User: The target is a response regulator receiver domain-containing protein from Rhodobacterales.

Target sequence: MKALIVEDDPHLSFTWKETLEDTGFECFCVSSTKEATACALRARYDLYVLDLFVEDGNTVSLSDWIAIRHPGASILMVTGSGMFAQGDHTQVASGVSWLLRKPINVSDLAAVAEYLAGRSGREVSQHPA

Starting minibinder: MTRDEAEVAALNLLVKARNGEMGPEDFRYFDEVLQFAPEEQRERYREVLARAYNRGQEAKRNQ

Predicted structure:
């Protein structure tokens, strides 16, 4: 399974990458919405891990765009903002599958990623790309 | 315009709409861009643009 991580904090990016790789994902990291757009044009990812704010803006419109192009993909959004603390991930964007608040517990990240991968059913069949 | 160029342009317009920066010419441009997008995605793009635009307008009123 492939994951795209969009995070401009290199400490968080590294931690999330190692956590998800230990869970069984092949992870790719970019630090901007522009880089993420280029990656998503070239390849399909099973999981998108999007920090809400990165160096070139917020990822809300990117998450909508991914959902239009890749309707089967899971989108995990991560935020430090209290504005989205109600746990209703659909208030952020209609395509977001799960919302996590910073600071992230790595156990929770792994558990949510595995849940999203298992729930999708398209998942873990290891289809050729 | 290629499909890839159209899809990136569509994303950039969704960003512009959400920022409250979309004007009348941007709506015309969006319609042109959608001609190069997969036909089955066009209504979804319109729905998402409408929500982004409304949220962008709401955010500007709350400044």
């Amino acid at each position: 399974m492939k994951a795209l991580i969009v995070e401009d904090d290199p400490h968080l990016s590294f931690t999330w990458k190692e956590t998800l790789e230990d869970t069984g994902f092949e992870c790719f990291c970019v630090s901007s919405t522009k880089e993420a757009t280029a990656c998503a044009l070239r390849a399909r990812y099973d999981l998108y891990v999007l920090d809400l704010f990165v160096e070139d803006g917020n990822t809300v419109s990117l998450s909508d765009w991914i959902a239009i192009r890749h309707p089967g993909a899971s989108i995990l959004m991560v935020t430090g903002s209290g504005m989205f603390a109600q746990g209703d991930h659909t208030q952020v964007a209609s395509g977001v599958s799960w919302l996590l608040r910073k600071p992230i517990n790595v156990s929770d990240l792994a558990a949510v990623a595995e849940y999203l991968a298992g729930r999708s059913g398209r998942e873990v069949s290891q289809h050729p790309a | 315009m290629t499909r890839d160029e159209a899809e990136v342009a569509a994303l950039n317009l969704l960003v512009k709409a959400r920022n409250g920066e979309m004007g009348p010419e941007d709506f015309r441009y969006f319609d042109e861009v959608l001609q190069f997008a997969p036909e089955e995605q066009r209504e979804r793009y319109r729905e998402v643009l409408a929500r982004a635009y409304n949220r962008g307008q709401e955010a500007k009123r709350n400044q």

How does this design sit on it?

Expert: Binder helix 1 lays L11 against target T37, S61, L62 and W65. Its E7 packs against target W65 and R69, with a backbone hydrogen bond to the first and a salt bridge to the second. Binder L14 and R18 meet target S61 and V60, respectively. From helix 3, Q41, R44, Y45 and V48 gather around target I68. All structures and outcomes here are computed predictions rather than measurements.

User: What does V8S do in binder helix 1?

Expert: The mutant ranks far lower than the start. V8 only grazes target T37 and L41, yet with serine the binder cannot be placed reliably. A nonpolar side chain probably suits this spot better than a hydroxyl.

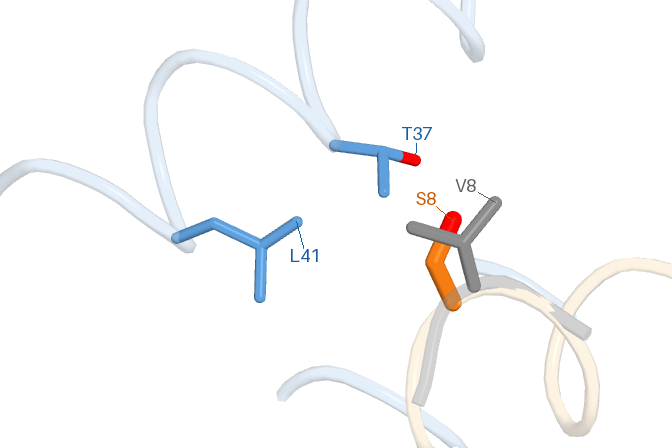
V8S beside target T37 and L41, with the old side chain gray, the new one orange and target residues blue. Each close-up shows one of several predicted models, with close polar atoms joined by dashes; only those that persist from model to model count as bonds in the text.

User: And D4L, a turn earlier?

Expert: It ranks lower, so the start remains the working design. D4 brushes target L41, and although leucine might seem a natural partner, the mutant has no dependable pose. That faint contact does not explain the loss.

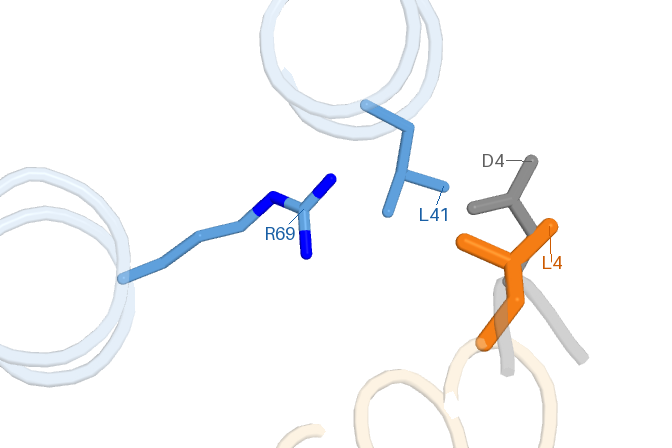
D4L with target L41 and R69.

User: What about L14F in helix 1 with A37V in a loop?

Expert: The pair ranks higher and becomes the working design. L14 has a backbone hydrogen bond to target S61, whereas F14 rests against target W65 and I68, a plausible hydrophobic seat for a ring. Binder position 37 makes no lasting contact either way, but neither substitution can be credited alone.

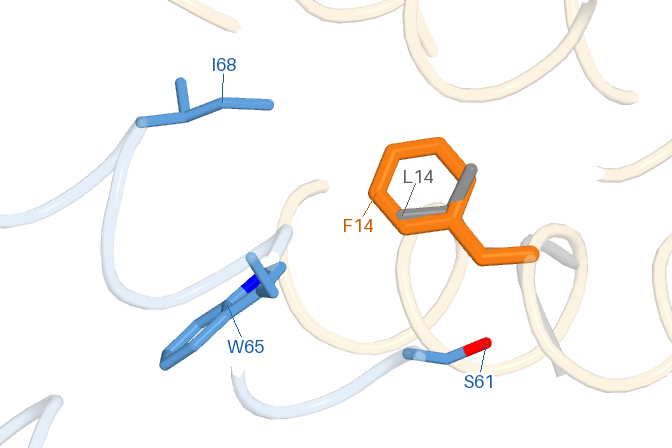
L14F with target S61, W65 and I68.

User: Does F36H in helix 2 matter?

Expert: The rank is about the same, and F36 stays. Neither side chain holds a contact with the target.

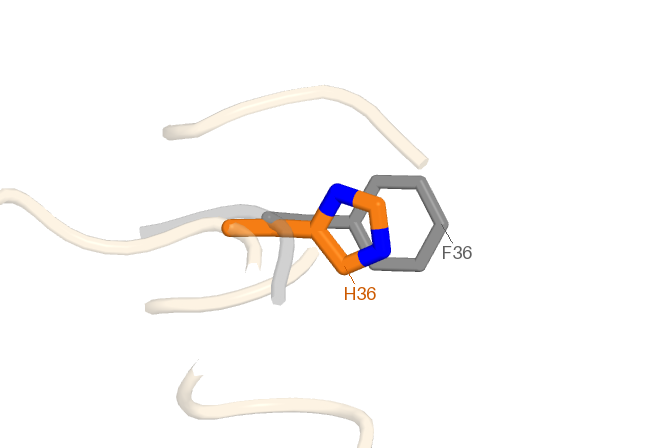
F36H, with no target residue near enough to draw.

User: How does Q41K in helix 3 fare?

Expert: It ranks higher and is carried forward. Lysine keeps glutamine's packing against target I68 and adds a hydrogen bond to that residue's backbone. Its long chain likely lets it lie along the isoleucine while its amine reaches the carbonyl.

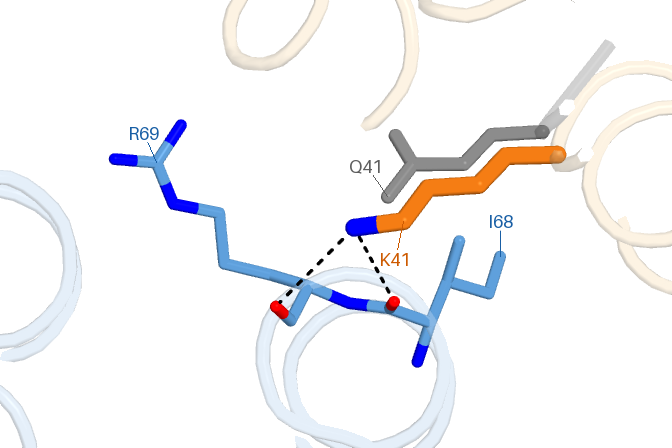
Q41K with target I68 and R69.

User: What happens with D4Y?

Expert: This mutant ranks far lower. In the working design, D4 now packs against target L41 and forms a salt bridge with target R69. Tyrosine keeps only the packing, which suggests that the negative charge matters more than bulk.

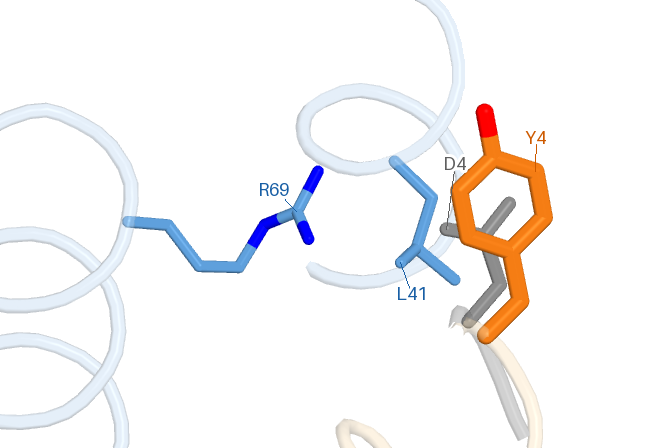
D4Y with target L41 and R69.

User: And L11H, in the middle of helix 1?

Expert: It ranks far lower. Leucine nestles among target T37, S61, L62 and W65, while histidine leaves the binder's placement uncertain. A polar ring probably fits poorly in this partly hydrophobic patch.

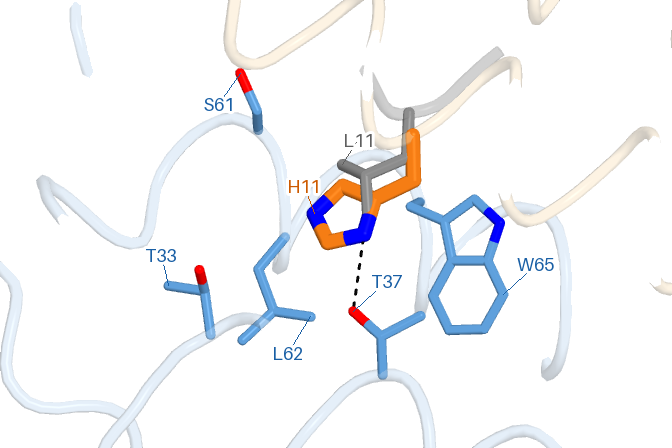
L11H with target T33, T37, S61, L62 and W65.

User: What of K41E and Y45I together in helix 3?

Expert: Together they rank far lower, and no trustworthy pose emerges. Both original residues lean on target I68. Glutamate cannot donate lysine's hydrogen bond, and isoleucine lacks tyrosine's broad ring, so either or both could be responsible.

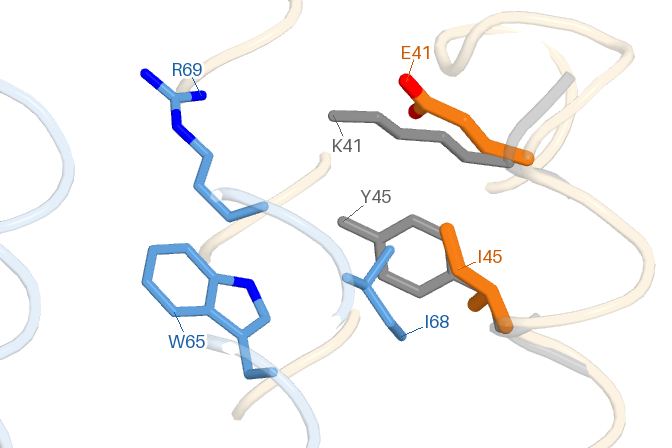
K41E and Y45I laid onto the earlier design's pose, with target W65, I68 and R69.

User: How about E7Q in helix 1 with R55H in helix 3?

Expert: That combination ranks far lower. Q7 keeps the contacts with target W65, but the salt bridge to target R69 becomes a hydrogen bond, and binder R3 no longer sits near that arginine. Position 55 merely shifts a glancing contact from target Q91 to D88. The lost charge pair is the likelier cause, though this mutant does not isolate it.

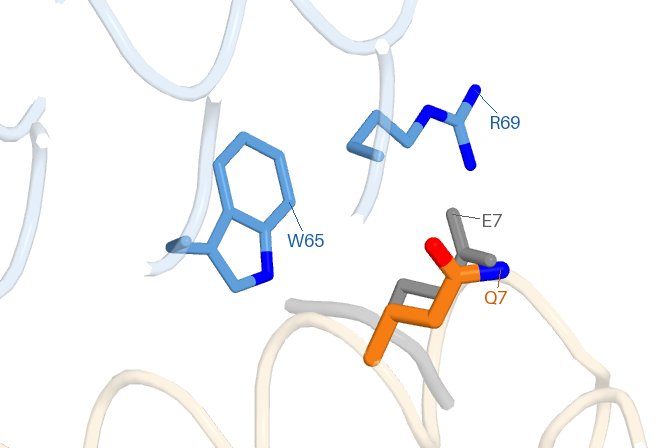
E7Q with target W65 and R69.

User: And R55D alone?

Expert: The rank is essentially unchanged, so R55 stays. The light touch on target Q91 disappears, while binder R18 gains a hydrogen bond to target S61 and a salt bridge to target D64. Extra contacts need not raise the rank.

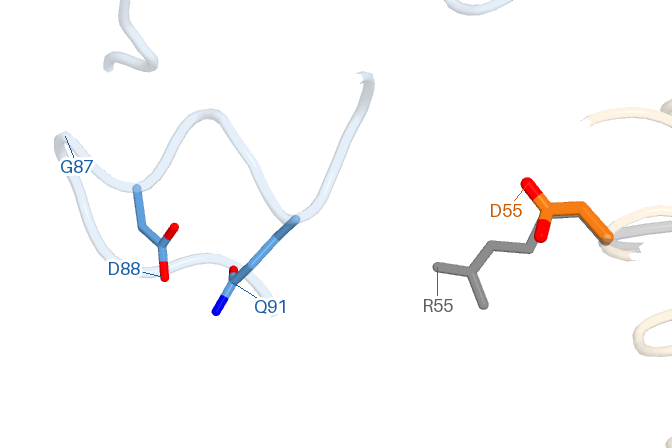
R55D with target G87, D88 and Q91.

User: What does E7S do?

Expert: It ranks far lower. Like glutamine, serine retains the contacts with target W65 and offers target R69 only a hydrogen bond. Binder R3 again loses its potentially repulsive approach to that arginine, without rescuing the design. This single substitution strengthens the case for glutamate's charge.

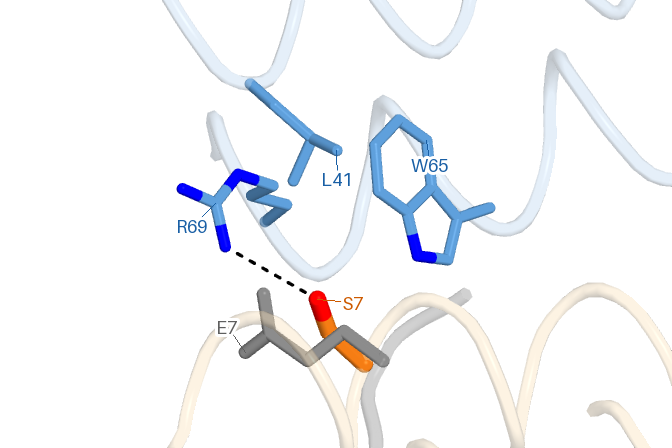
E7S with target L41, W65 and R69.

User: And an aromatic residue there, E7Y?

Expert: Tyrosine also ranks far lower, with no reliable pose. It cannot replace the salt bridge to target R69, and its ring may be hard to accommodate beside target W65.

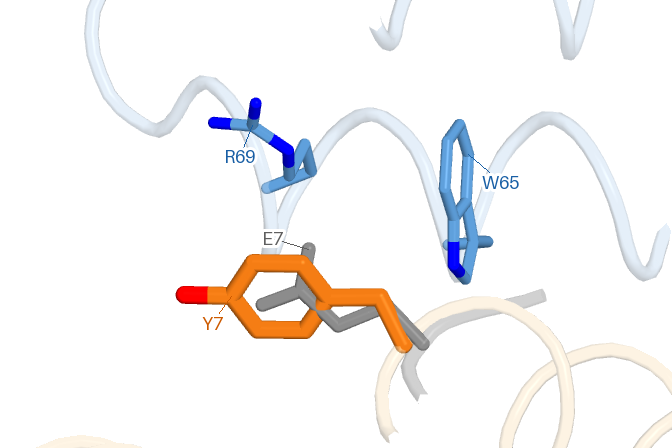
E7Y with target W65 and R69.

User: What comes of P24E in helix 2?

Expert: The mutant ranks far higher and becomes the working design. Neither residue has a persistent target contact, so the interface does not explain the gain. An effect on the binder's own fold is possible.

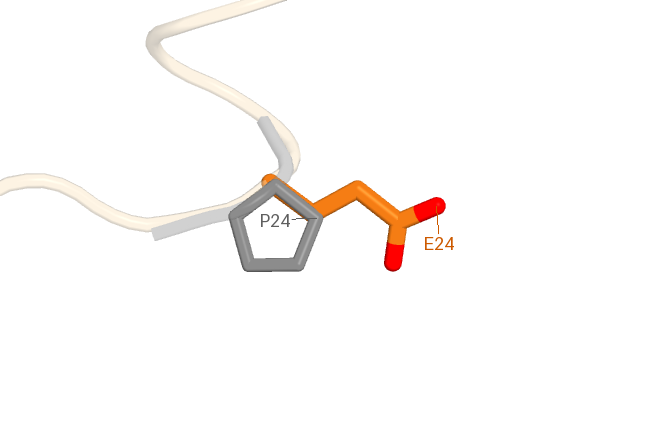
P24E, with no target residue within drawing range.

User: How do D4V and F14L fare together?

Expert: They rank far lower. V4 still meets target L41 but loses the salt bridge to target R69. L14 gives up target W65 and I68, returning to its backbone hydrogen bond with target S61. Meanwhile, target R69 gains packing from binder E7 and is no longer near binder R3. Both substitutions remove plausibly useful contacts, and their shares cannot be separated.

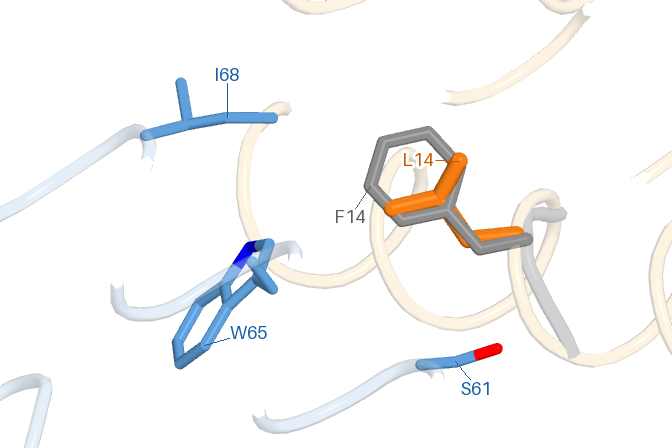
F14L with target S61, W65 and I68.

User: What about R44N in helix 3?

Expert: Its rank is far lower. Asparagine still packs against target I68, as arginine does, and binder R51 even gains a salt bridge with target D64. The contacts leave this drop unexplained.

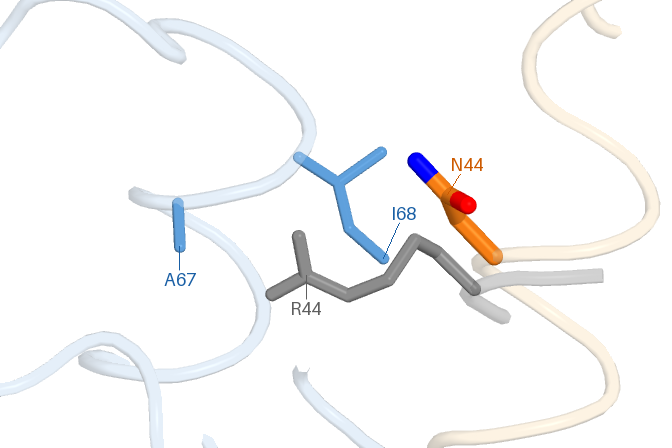
R44N with target A67 and I68.

User: Does F14Y change anything?

Expert: Yes, it ranks far lower. Phenylalanine lies against target W65 and I68, and with one added hydroxyl the pose becomes uncertain. The site may lack room or a hydrogen-bond partner for that group.

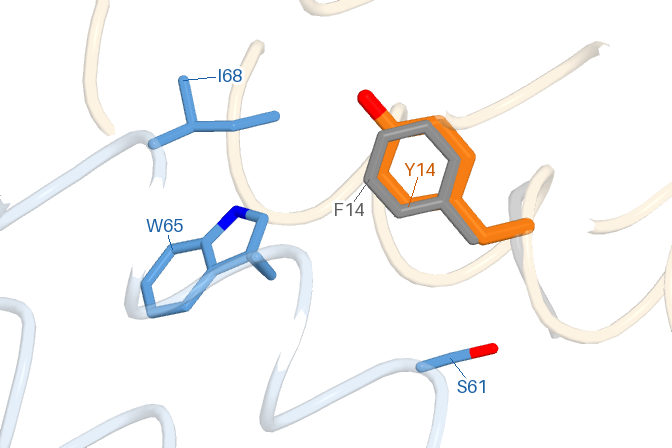
F14Y laid onto the earlier design's pose, with target S61, W65 and I68.

User: And L11M?

Expert: Methionine ranks lower. It keeps leucine's contacts with target T37 and W65 but loses target S61 and L62. Leucine's branched shape seems to matter along with its hydrophobicity.

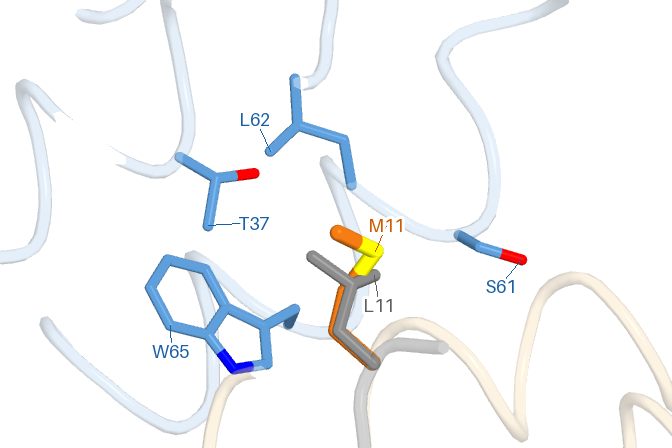
L11M with target T37, S61, L62 and W65.

User: Which design comes out best overall?

Expert: The working design carrying L14F, P24E, A37V and Q41K, which ranks far higher than the start and has a confidently predicted interface.

Final sequence: MTRDEAEVAALNLFVKARNGEMGEEDFRYFDEVLQFVPEEKRERYREVLARAYNRGQEAKRNQ

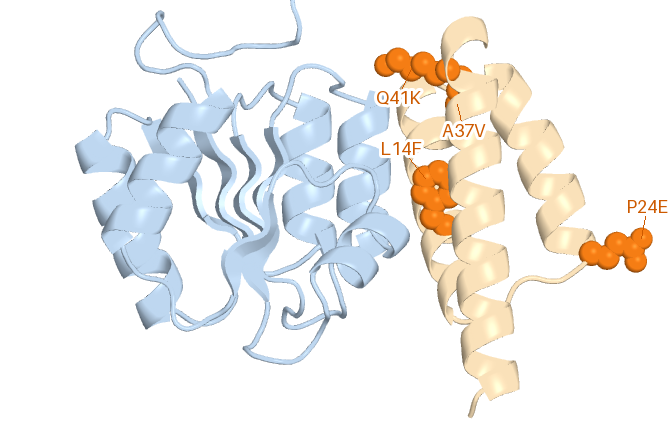
The whole final complex, with the target pale blue, the binder pale orange and side chains that differ from the start as orange spheres.

User: So what does this target want from a binder?

Expert: The predictions favor nonpolar packing around target W65 and I68, with acidic partners for target R69. On binder helix 1, that means aspartate at 4 and glutamate at 7 for the salt bridges, valine at 8 against target L41, branched leucine at 11, and phenylalanine at 14 spanning target W65 and I68. On helix 3, they favor K41 bonding to the backbone of target I68, with R44, Y45 and V48 packed around that residue. They also prefer glutamate to proline at binder position 24, away from the interface, while positions 36 and 55 each tolerate the single substitution tried.

For predicted binding, avoid removing the negative charge at binder position 4 or 7, adding polar groups at 8, 11 or 14, trading L11 for methionine, or shortening R44 to asparagine.